# Nanobody design against a DUF1499 domain-containing protein

The target is a DUF1499 domain-containing protein.

Target sequence: MRKRTFLIGTALIAMSFGLTGCWGAESKAGGVADGKLAPCPDSPNCVSTQADLDDSYHRMEPIPFTGSLADAKSTILAAIESMPRTKVIVAAPTYIHAEFRTALFRYVDDVEFSINTDDGVIDFRSASRMGYGDMEANRKRMNALVAQIQN

Starting nanobody (both chains are numbered sequentially): EVQLVESGGGLVQPGGSLRLSCAASGRTSGTVLVGWYRQAPGKGRELVAGIDLGVDFTGYADSVKGRFTISRDNAKNTLYLQMNSLRPEDTAVYYCAFLIRTIIGGKARFYKYWGQGTLVTVSS

Modelled complex:
């Protein structure tokens, strides 16, 4: 008997995202599963809206939004395009992955967004592929993107 | 706790040189990043030069590359910035910063410490 979950593509899409979470494994981008981005590593070159509340160095506030999913996605993509040295890698309905190159160290940073419509927030993670520290490059970039998105 | 005290700022003519010092005292074990930042009037604070002690890498902002040199004296717990060929756009308050890694509850945590700043004015 065929499961109607295929006709309810949400479950298969969620399972596909879980299975395709490995698509970001070749970079520091870990993908998203059930609205959760990968945790920051034990290094200072990462920021996340989903870091523990007592992890003030890694933690940033999620971005509230009230519009449609498509509007949030479009706004995020426009903000990325406004920044120098960027490349969009994934632009899925609720998940965006982009690469940013820092001016100082020329490292690639992986920036990921997860649009959580149930919570009315955009979560994000920005992590450097190389090095140990980033001299706040990830935080500074995300502050700039947040300002653009909330404009 | 960590205290950072900058010195060596002052007034200098374009083309001149200054050497900034940042003396660190207190619990400096676990220092993993050190750097110099600057804040020009009406502008945000920007990174000028940094040393990643974890991988022994040194980086410079493009605007100062070839003119500024960051260095440390570990025995004195002192960070330096040699500034050569100074320009009017280098005028700013210069801050040093140390990032310290510690373990709390089995997890790494990072704390950034700043000095009070030293003013550099490049003017004819």
């Amino acid at each position: 008997m065929r499961k109607r979950t295929f006709l309810i593509g949400t479950a298969l899409i969620a399972m596909s995202f879980g299975l395709t979470g490995c698509w970001g494994a070749e970079s520091k981008a870990g993908g998203v599963a059930d609205g959760k981005l990968a945790p920051c590593p034990d290094s200072p070159n990462c920021v996340s809206t989903q870091a523990d509340l007592d992890d003030s160095y890694h933690r940033m506030e999620p971005i509230p939004f009230t519009g449609s999913l498509a509007d949030a996605k479009s706004t995020i993509l426009a903000a990325i395009e406004s920044m120098p040295r960027t490349k969009v890698i994934v632009a899925a309905p609720t998940y965006i992955h982009a690469e940013f190159r820092t001016a100082l160290f020329r490292y690639v940073d992986d920036v990921e967004f997860s649009i959580n419509t149930d919570d009315g927030v955009i979560d994000f993670r920005s992590a450097s592929r190389m090095g140990y520290g980033d001299m706040e490059a990830n935080r500074k970039r995300m502050n700039a993107l947040v300002a653009q998105i909330q404009n | 706790e960590v205290q950072l005290v900058e010195s060596g700022g002052g007034l200098v003519q374009p083309g001149g040189s200054l050497r900034l010092s940042c003396a660190a005292s207190g619990r400096t074990s676990g220092t993993v990043l050190v750097g110099w930042y600057r804040q020009a009037p009406g502008k945000g604070r920007e990174l000028v030069a940094g040393i990643d002690l974890g991988v022994d890498f040194t980086g410079y902002a493009d605007s100062v590359k070839g003119r500024f040199t960051i260095s440390r004296d570990n025995a004195k717990n002192t960070l330096y910035l040699q500034m050569n060929s100074l320009r009017p756009e280098d005028t700013a308050v210069y801050y040093c910063a140390f990032l310290i890694r510690t373990i709390i509850g089995g997890k790494a945590r990072f704390y950034k410490y700043w000095g009070q700043g030293t003013l550099v004015t490049v003017s004819s």

All structures and changes in binding described here are computed predictions, not measurements.

## Round 1: D52T/R101D

In the starting nanobody, D52 of CDR2 hydrogen-bonds to the backbone of target G133, while R101 of CDR3 only grazes target Y132. Replacing both is computed to be strongly unfavorable, and the starting design remains the incumbent.

The variant cannot be placed reliably on the target, so its contacts are unknown. Threonine may be unable to reproduce the aspartate's hydrogen bond, but the charge reversal at 101 could also be responsible.

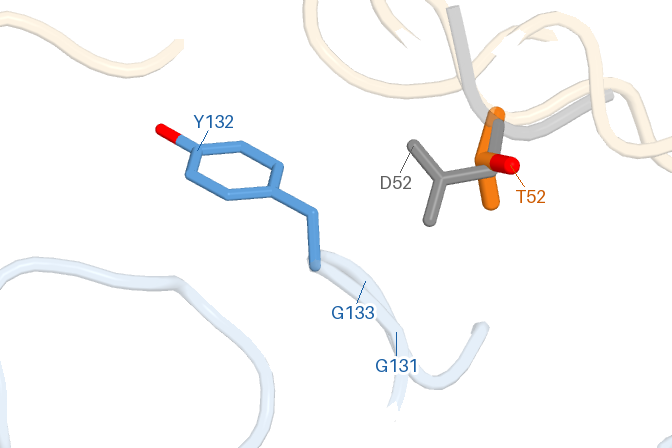
D52T, with the variant laid onto the earlier pose, shows the old side chain in gray, the new one in orange and target G131, Y132 and G133 in blue. Here and below, any dashes link polar atoms that lie close in one sampled model; the text counts only contacts that most of the models share.

## Round 2: R101L/F110E

This round pairs a leucine at the lightly engaged 101 with a glutamate at 110. The nanobody's F110, in CDR3, lies against target D42, S43, P44, Y57 and H58. The pair is computed to be unfavorable and is dropped.

No dependable binding mode emerges. Glutamate would put a negative charge near target D42 and give up a ring suited to proline and tyrosine, although R101L may contribute too.

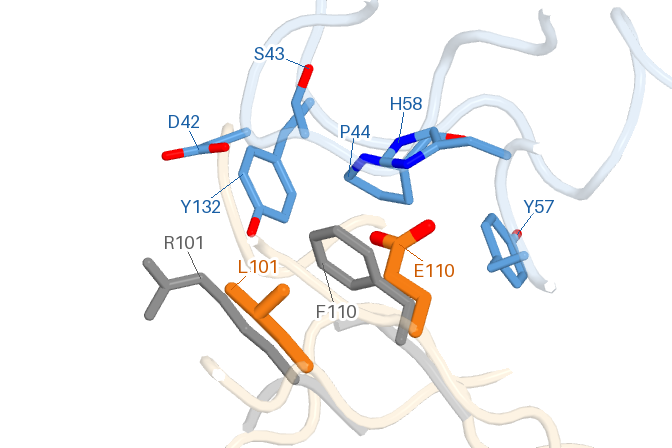
F110E and R101L are laid onto the earlier pose beside target D42, S43, P44, Y57, H58 and Y132.

## Round 3: V32F

V32, in the nanobody's CDR1, rests against target Y132. Phenylalanine here is computed to be strongly unfavorable, so the incumbent stands.

With no trustworthy placement, contacts cannot explain the result. The interface as arranged in the starting design may not accommodate the larger ring.

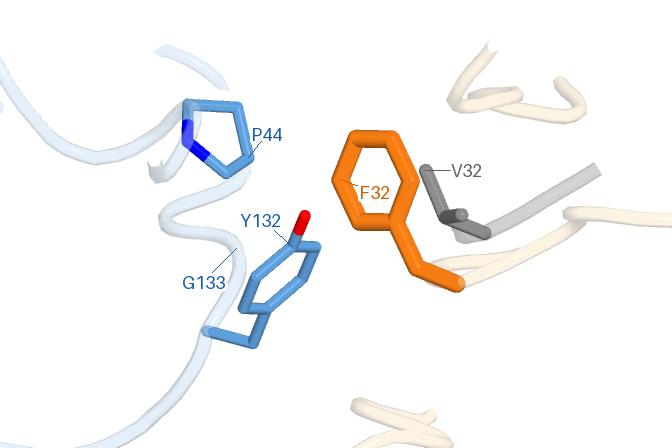
V32F is shown with target P44, Y132 and G133.

## Round 4: V34L/F110W

The nanobody's V34, in CDR1, makes marginal contact with target M135, and F110 covers the patch around target P44 and Y57. Enlarging both is computed to be unfavorable, and neither change is kept.

The model of the complex is again uncertain. Tryptophan preserves aromatic character, so the site may need a particular ring shape, or the leucine may disturb CDR1.

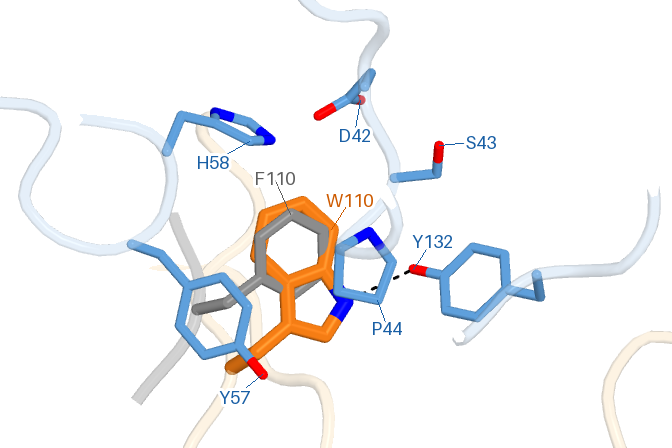
F110W is shown with target D42, S43, P44, Y57, H58 and Y132.

## Round 5: V34Y/F110I

The same nanobody positions, one brushing target M135 and the other on the P44 and Y57 patch, now receive tyrosine and isoleucine. This combination is computed to be strongly unfavorable and is discarded.

There is no reliable geometry to inspect. Isoleucine lacks a flat face and tyrosine adds considerable bulk, and either could be the cause.

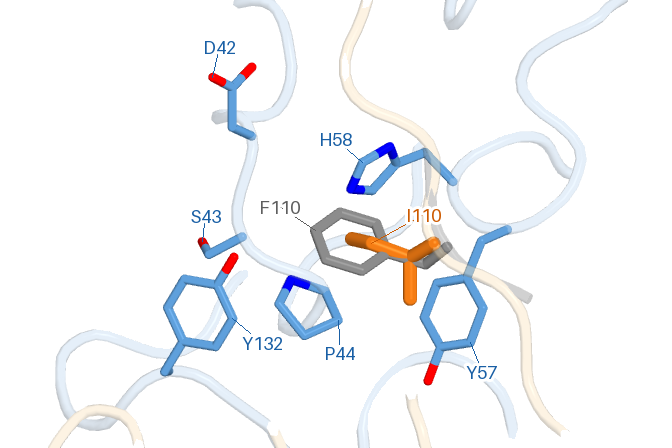
F110I is shown with target D42, S43, P44, Y57, H58 and Y132.

## Round 6: F110L

Here only the nanobody's F110 changes, exchanging the ring that meets target D42, S43, P44, Y57 and H58 for leucine. The result is computed to be strongly unfavorable, leaving the starting design in place.

The variant finds no convincing position on the target. Because this change stands alone, it suggests that hydrophobicity is not enough and that the patch prefers phenylalanine's size and flatness.

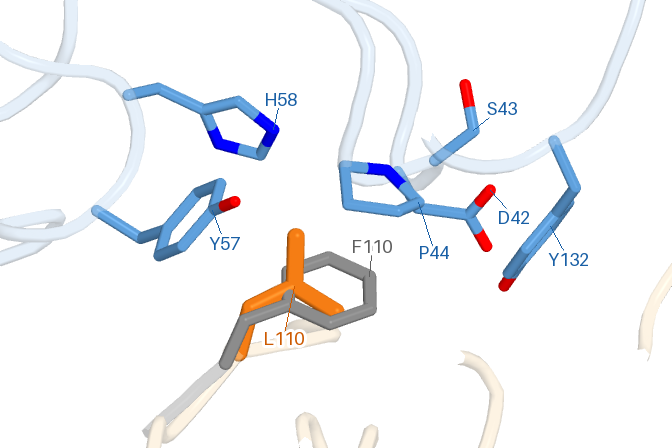
F110L is shown with target D42, S43, P44, Y57, H58 and Y132.

## Round 7: G54V/F57K

Both changes fall in CDR2, where G54 has no lasting contact and F57 leans on target F105. Together they are computed to be favorable, and the variant becomes the incumbent.

The new V54 meets target Y132. K57 lies along target F105 and Y107 and hydrogen-bonds to the F105 backbone. Framework Y37 also gains contact with target M135, while the nanobody's R109 loses its salt bridge to target D52. Valine probably supplies nonpolar surface that glycine lacks, and lysine offers both a hydrocarbon stem for the rings and a polar tip for the backbone. Their separate contributions are unknown.

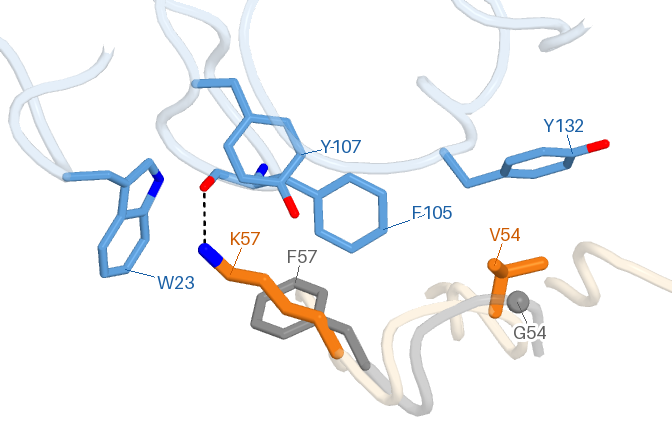
F57K and G54V are shown with target W23, F105, Y107 and Y132.

## Round 8: L33A/L53V

L33 of CDR1 contacts target G133 and M135, whereas L53 of CDR2 has no consistent partner. Shrinking both is computed to be favorable, and both changes carry forward.

A33 keeps the leucine's partners and V53 remains unengaged, so the differences lie elsewhere. The nanobody's Y37 hydrogen-bonds to the backbone of target M135, and its D52 now touches target F105 and hydrogen-bonds to target Y107. In CDR3, A108 loses contact with target D42, and R109 no longer rests on target D55. Less bulk may let the nanobody settle closer around its D52, though neither change can be credited alone.

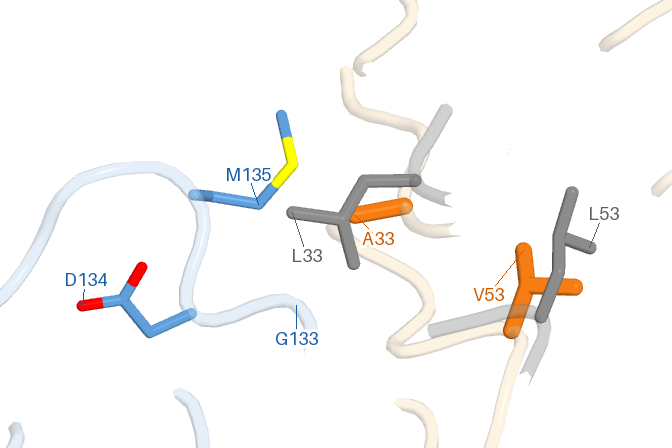
L33A and L53V are shown with target G133, D134 and M135.

## Round 9: T58I

T58 in CDR2 only skims target F105. Isoleucine is computed to be about neutral, and the incumbent keeps its threonine.

I58 makes the same faint contact, so its added hydrophobic surface apparently finds little to cover.

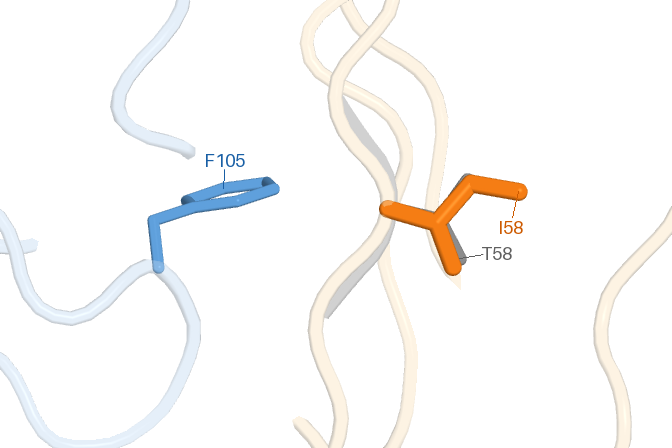
T58I is shown with target F105.

## Round 10: V32F

The nanobody's V32, still against target Y132, is again replaced by phenylalanine, now alongside the changes from rounds 7 and 8. This time it is computed to be favorable, giving a new incumbent.

F32 spans target P44, Y132 and G133. The nanobody's L99 trades target P44 for M135, while its A33 loses contact with M135 and its Y37 loses the backbone hydrogen bond there. The ring appears to link two target loops. The contrast with round 3 shows a dependence on the earlier changes: adjacent L33A may make room, but that is not tested separately.

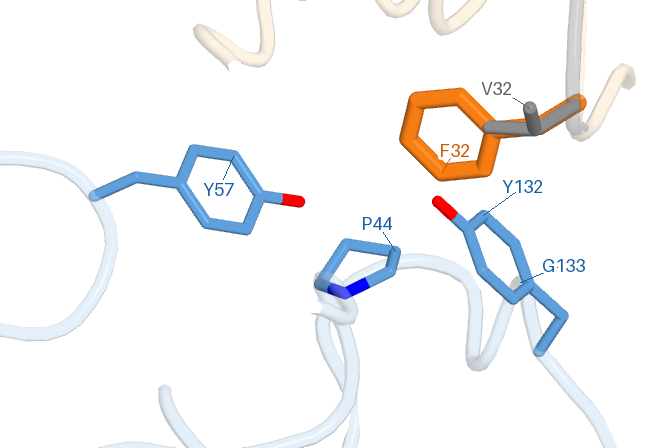
V32F is shown with target P44, Y57, Y132 and G133.

## Round 11: V34I/V55L

V34 in CDR1 still just brushes target M135, and V55 in CDR2 sits against target G131. These conservative changes are computed to be strongly unfavorable and are not adopted.

Both new residues keep the same partners, and the nanobody's R101 gains packing against target Y132. The contacts do not account for the penalty. Position 34 is a possible suspect, since every variant that enlarges it fares worse, but it is never changed alone.

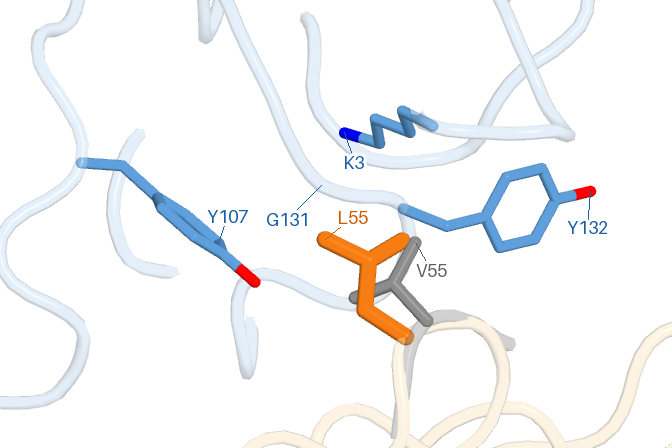
V55L is shown with target K3, Y107, G131 and Y132.

## Round 12: G59W

G59 of CDR2 lies at the fringe of target L104 and F105. Introducing tryptophan is computed to be unfavorable, so glycine stays.

W59 does reach target L104, and the nanobody's F110 picks up target H58. However, the hydrogen bond from nanobody D52 to target Y107 disappears, as does the salt bridge from framework D62 to target R106. The bulky ring probably wedges this edge open, costing more in polar bonds than it adds in packing.

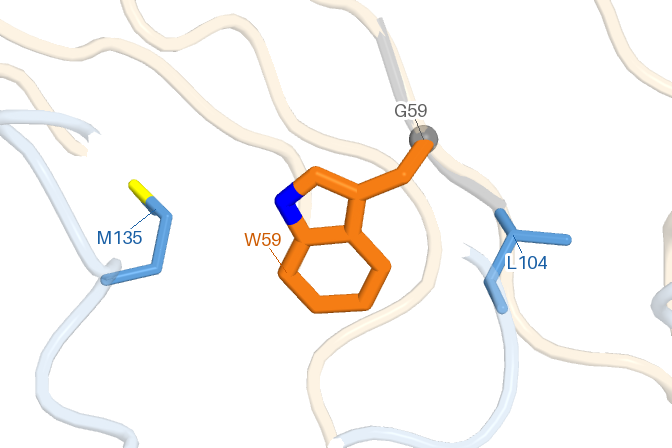
G59W is shown with target L104 and M135, with the old binder laid onto the new pose.

## Round 13: D52S

In the incumbent, the nanobody's D52 nestles among target F105, Y132 and G133, hydrogen-bonding to Y107 and to the backbone of Y132 and G133. Serine is computed to be strongly unfavorable and is rejected.

S52 holds no stable contact, and the nanobody shifts on the target. Its F32 leaves target Y132 and G133, and its A33 leaves G133. New contacts from nanobody L99 to target P44 and Y57, and a salt bridge from nanobody K107 to target D52, do not compensate. A short hydroxyl side chain evidently cannot replace the carboxylate as an anchor.

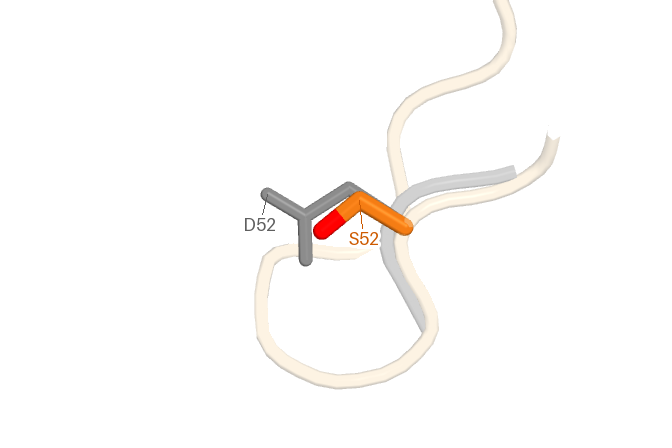
D52S is shown with the old binder laid onto the new pose and no target residue close enough to draw.

## Round 14: R109P/F110L

In CDR3, R109 now hydrogen-bonds to the backbone of target D54, and F110 rests on target S43, P44 and Y57. The double change is computed to be strongly unfavorable, and the incumbent holds.

P109 only grazes target Y57, and L110 retains Y57 alone, although the nanobody's R101 gains a hydrogen bond to the target D42 backbone. The reduced coverage at 110 agrees with round 6. Proline, which cannot donate a hydrogen bond and constrains the loop, may add to the loss.

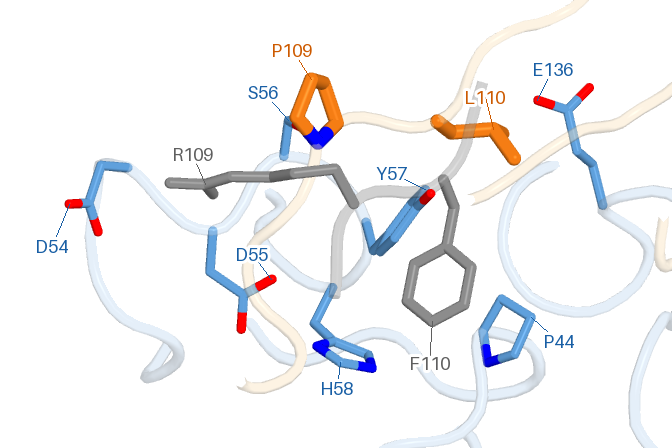
F110L and R109P are shown with target P44, D54, D55, S56, Y57, H58 and E136.

## Round 15: D52I

The nanobody's D52, bonded to target Y107 and the Y132 and G133 backbone, is exchanged for a nonpolar residue of similar size. The change is computed to be strongly unfavorable and is not kept.

I52 still touches target F105 and Y132 but forms no hydrogen bonds. The nanobody's F32 and A33 both lose target G133, and its V55 moves from target G131 to Y132. Its A33 and L99 regain target M135 and P44, respectively. Taken with serine, this suggests that the site needs aspartate's hydrogen bonding as well as its volume.

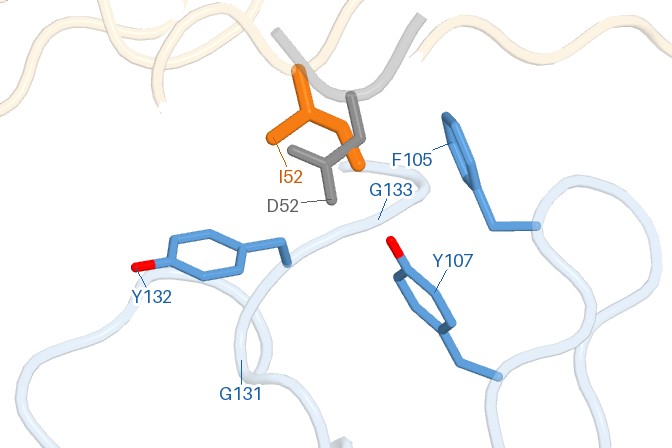
D52I is shown with target F105, Y107, G131, Y132 and G133.

## The resulting design

The best design is the round 10 incumbent, V32F/L33A/L53V/G54V/F57K. It is predicted to bind far better than the starting nanobody, and its interface is modelled with confidence.

Final sequence: EVQLVESGGGLVQPGGSLRLSCAASGRTSGTFAVGWYRQAPGKGRELVAGIDVVVDKTGYADSVKGRFTISRDNAKNTLYLQMNSLRPEDTAVYYCAFLIRTIIGGKARFYKYWGQGTLVTVSS

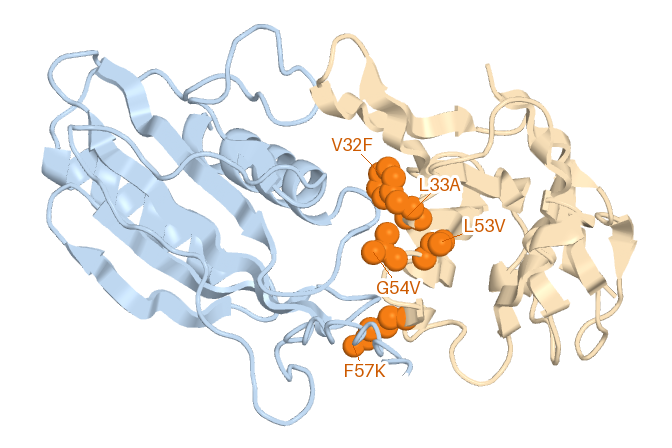
The whole final complex has the target in pale blue, the nanobody in pale orange and the side chains that differ from the start as orange spheres.

## What this target wants

The predictions favor two nanobody anchors: aspartate at 52, hydrogen-bonded to target Y107 and the Y132 and G133 backbone, and phenylalanine at 110, against target S43, P44 and Y57. Around them, they favor valine at 54 on target Y132 together with lysine at 57 along target F105 and Y107, and the smaller pair of alanine at 33 and valine at 53. In that background, phenylalanine at 32 is preferred, reaching from target P44 to Y132 and G133.

The final model also covers target M135 with nanobody Y37, L47 and L99. Salt bridges join nanobody D62, R101, K107 and K112 to target R106, D42, D54 and E136, respectively, though none of these residues is changed on its own.

The predictions argue against replacing either anchor or putting tryptophan at 59, and show no benefit from isoleucine at 58. Larger residues at 34 or 55, proline at 109 and replacements for R101 call for caution, although they appear only in paired changes.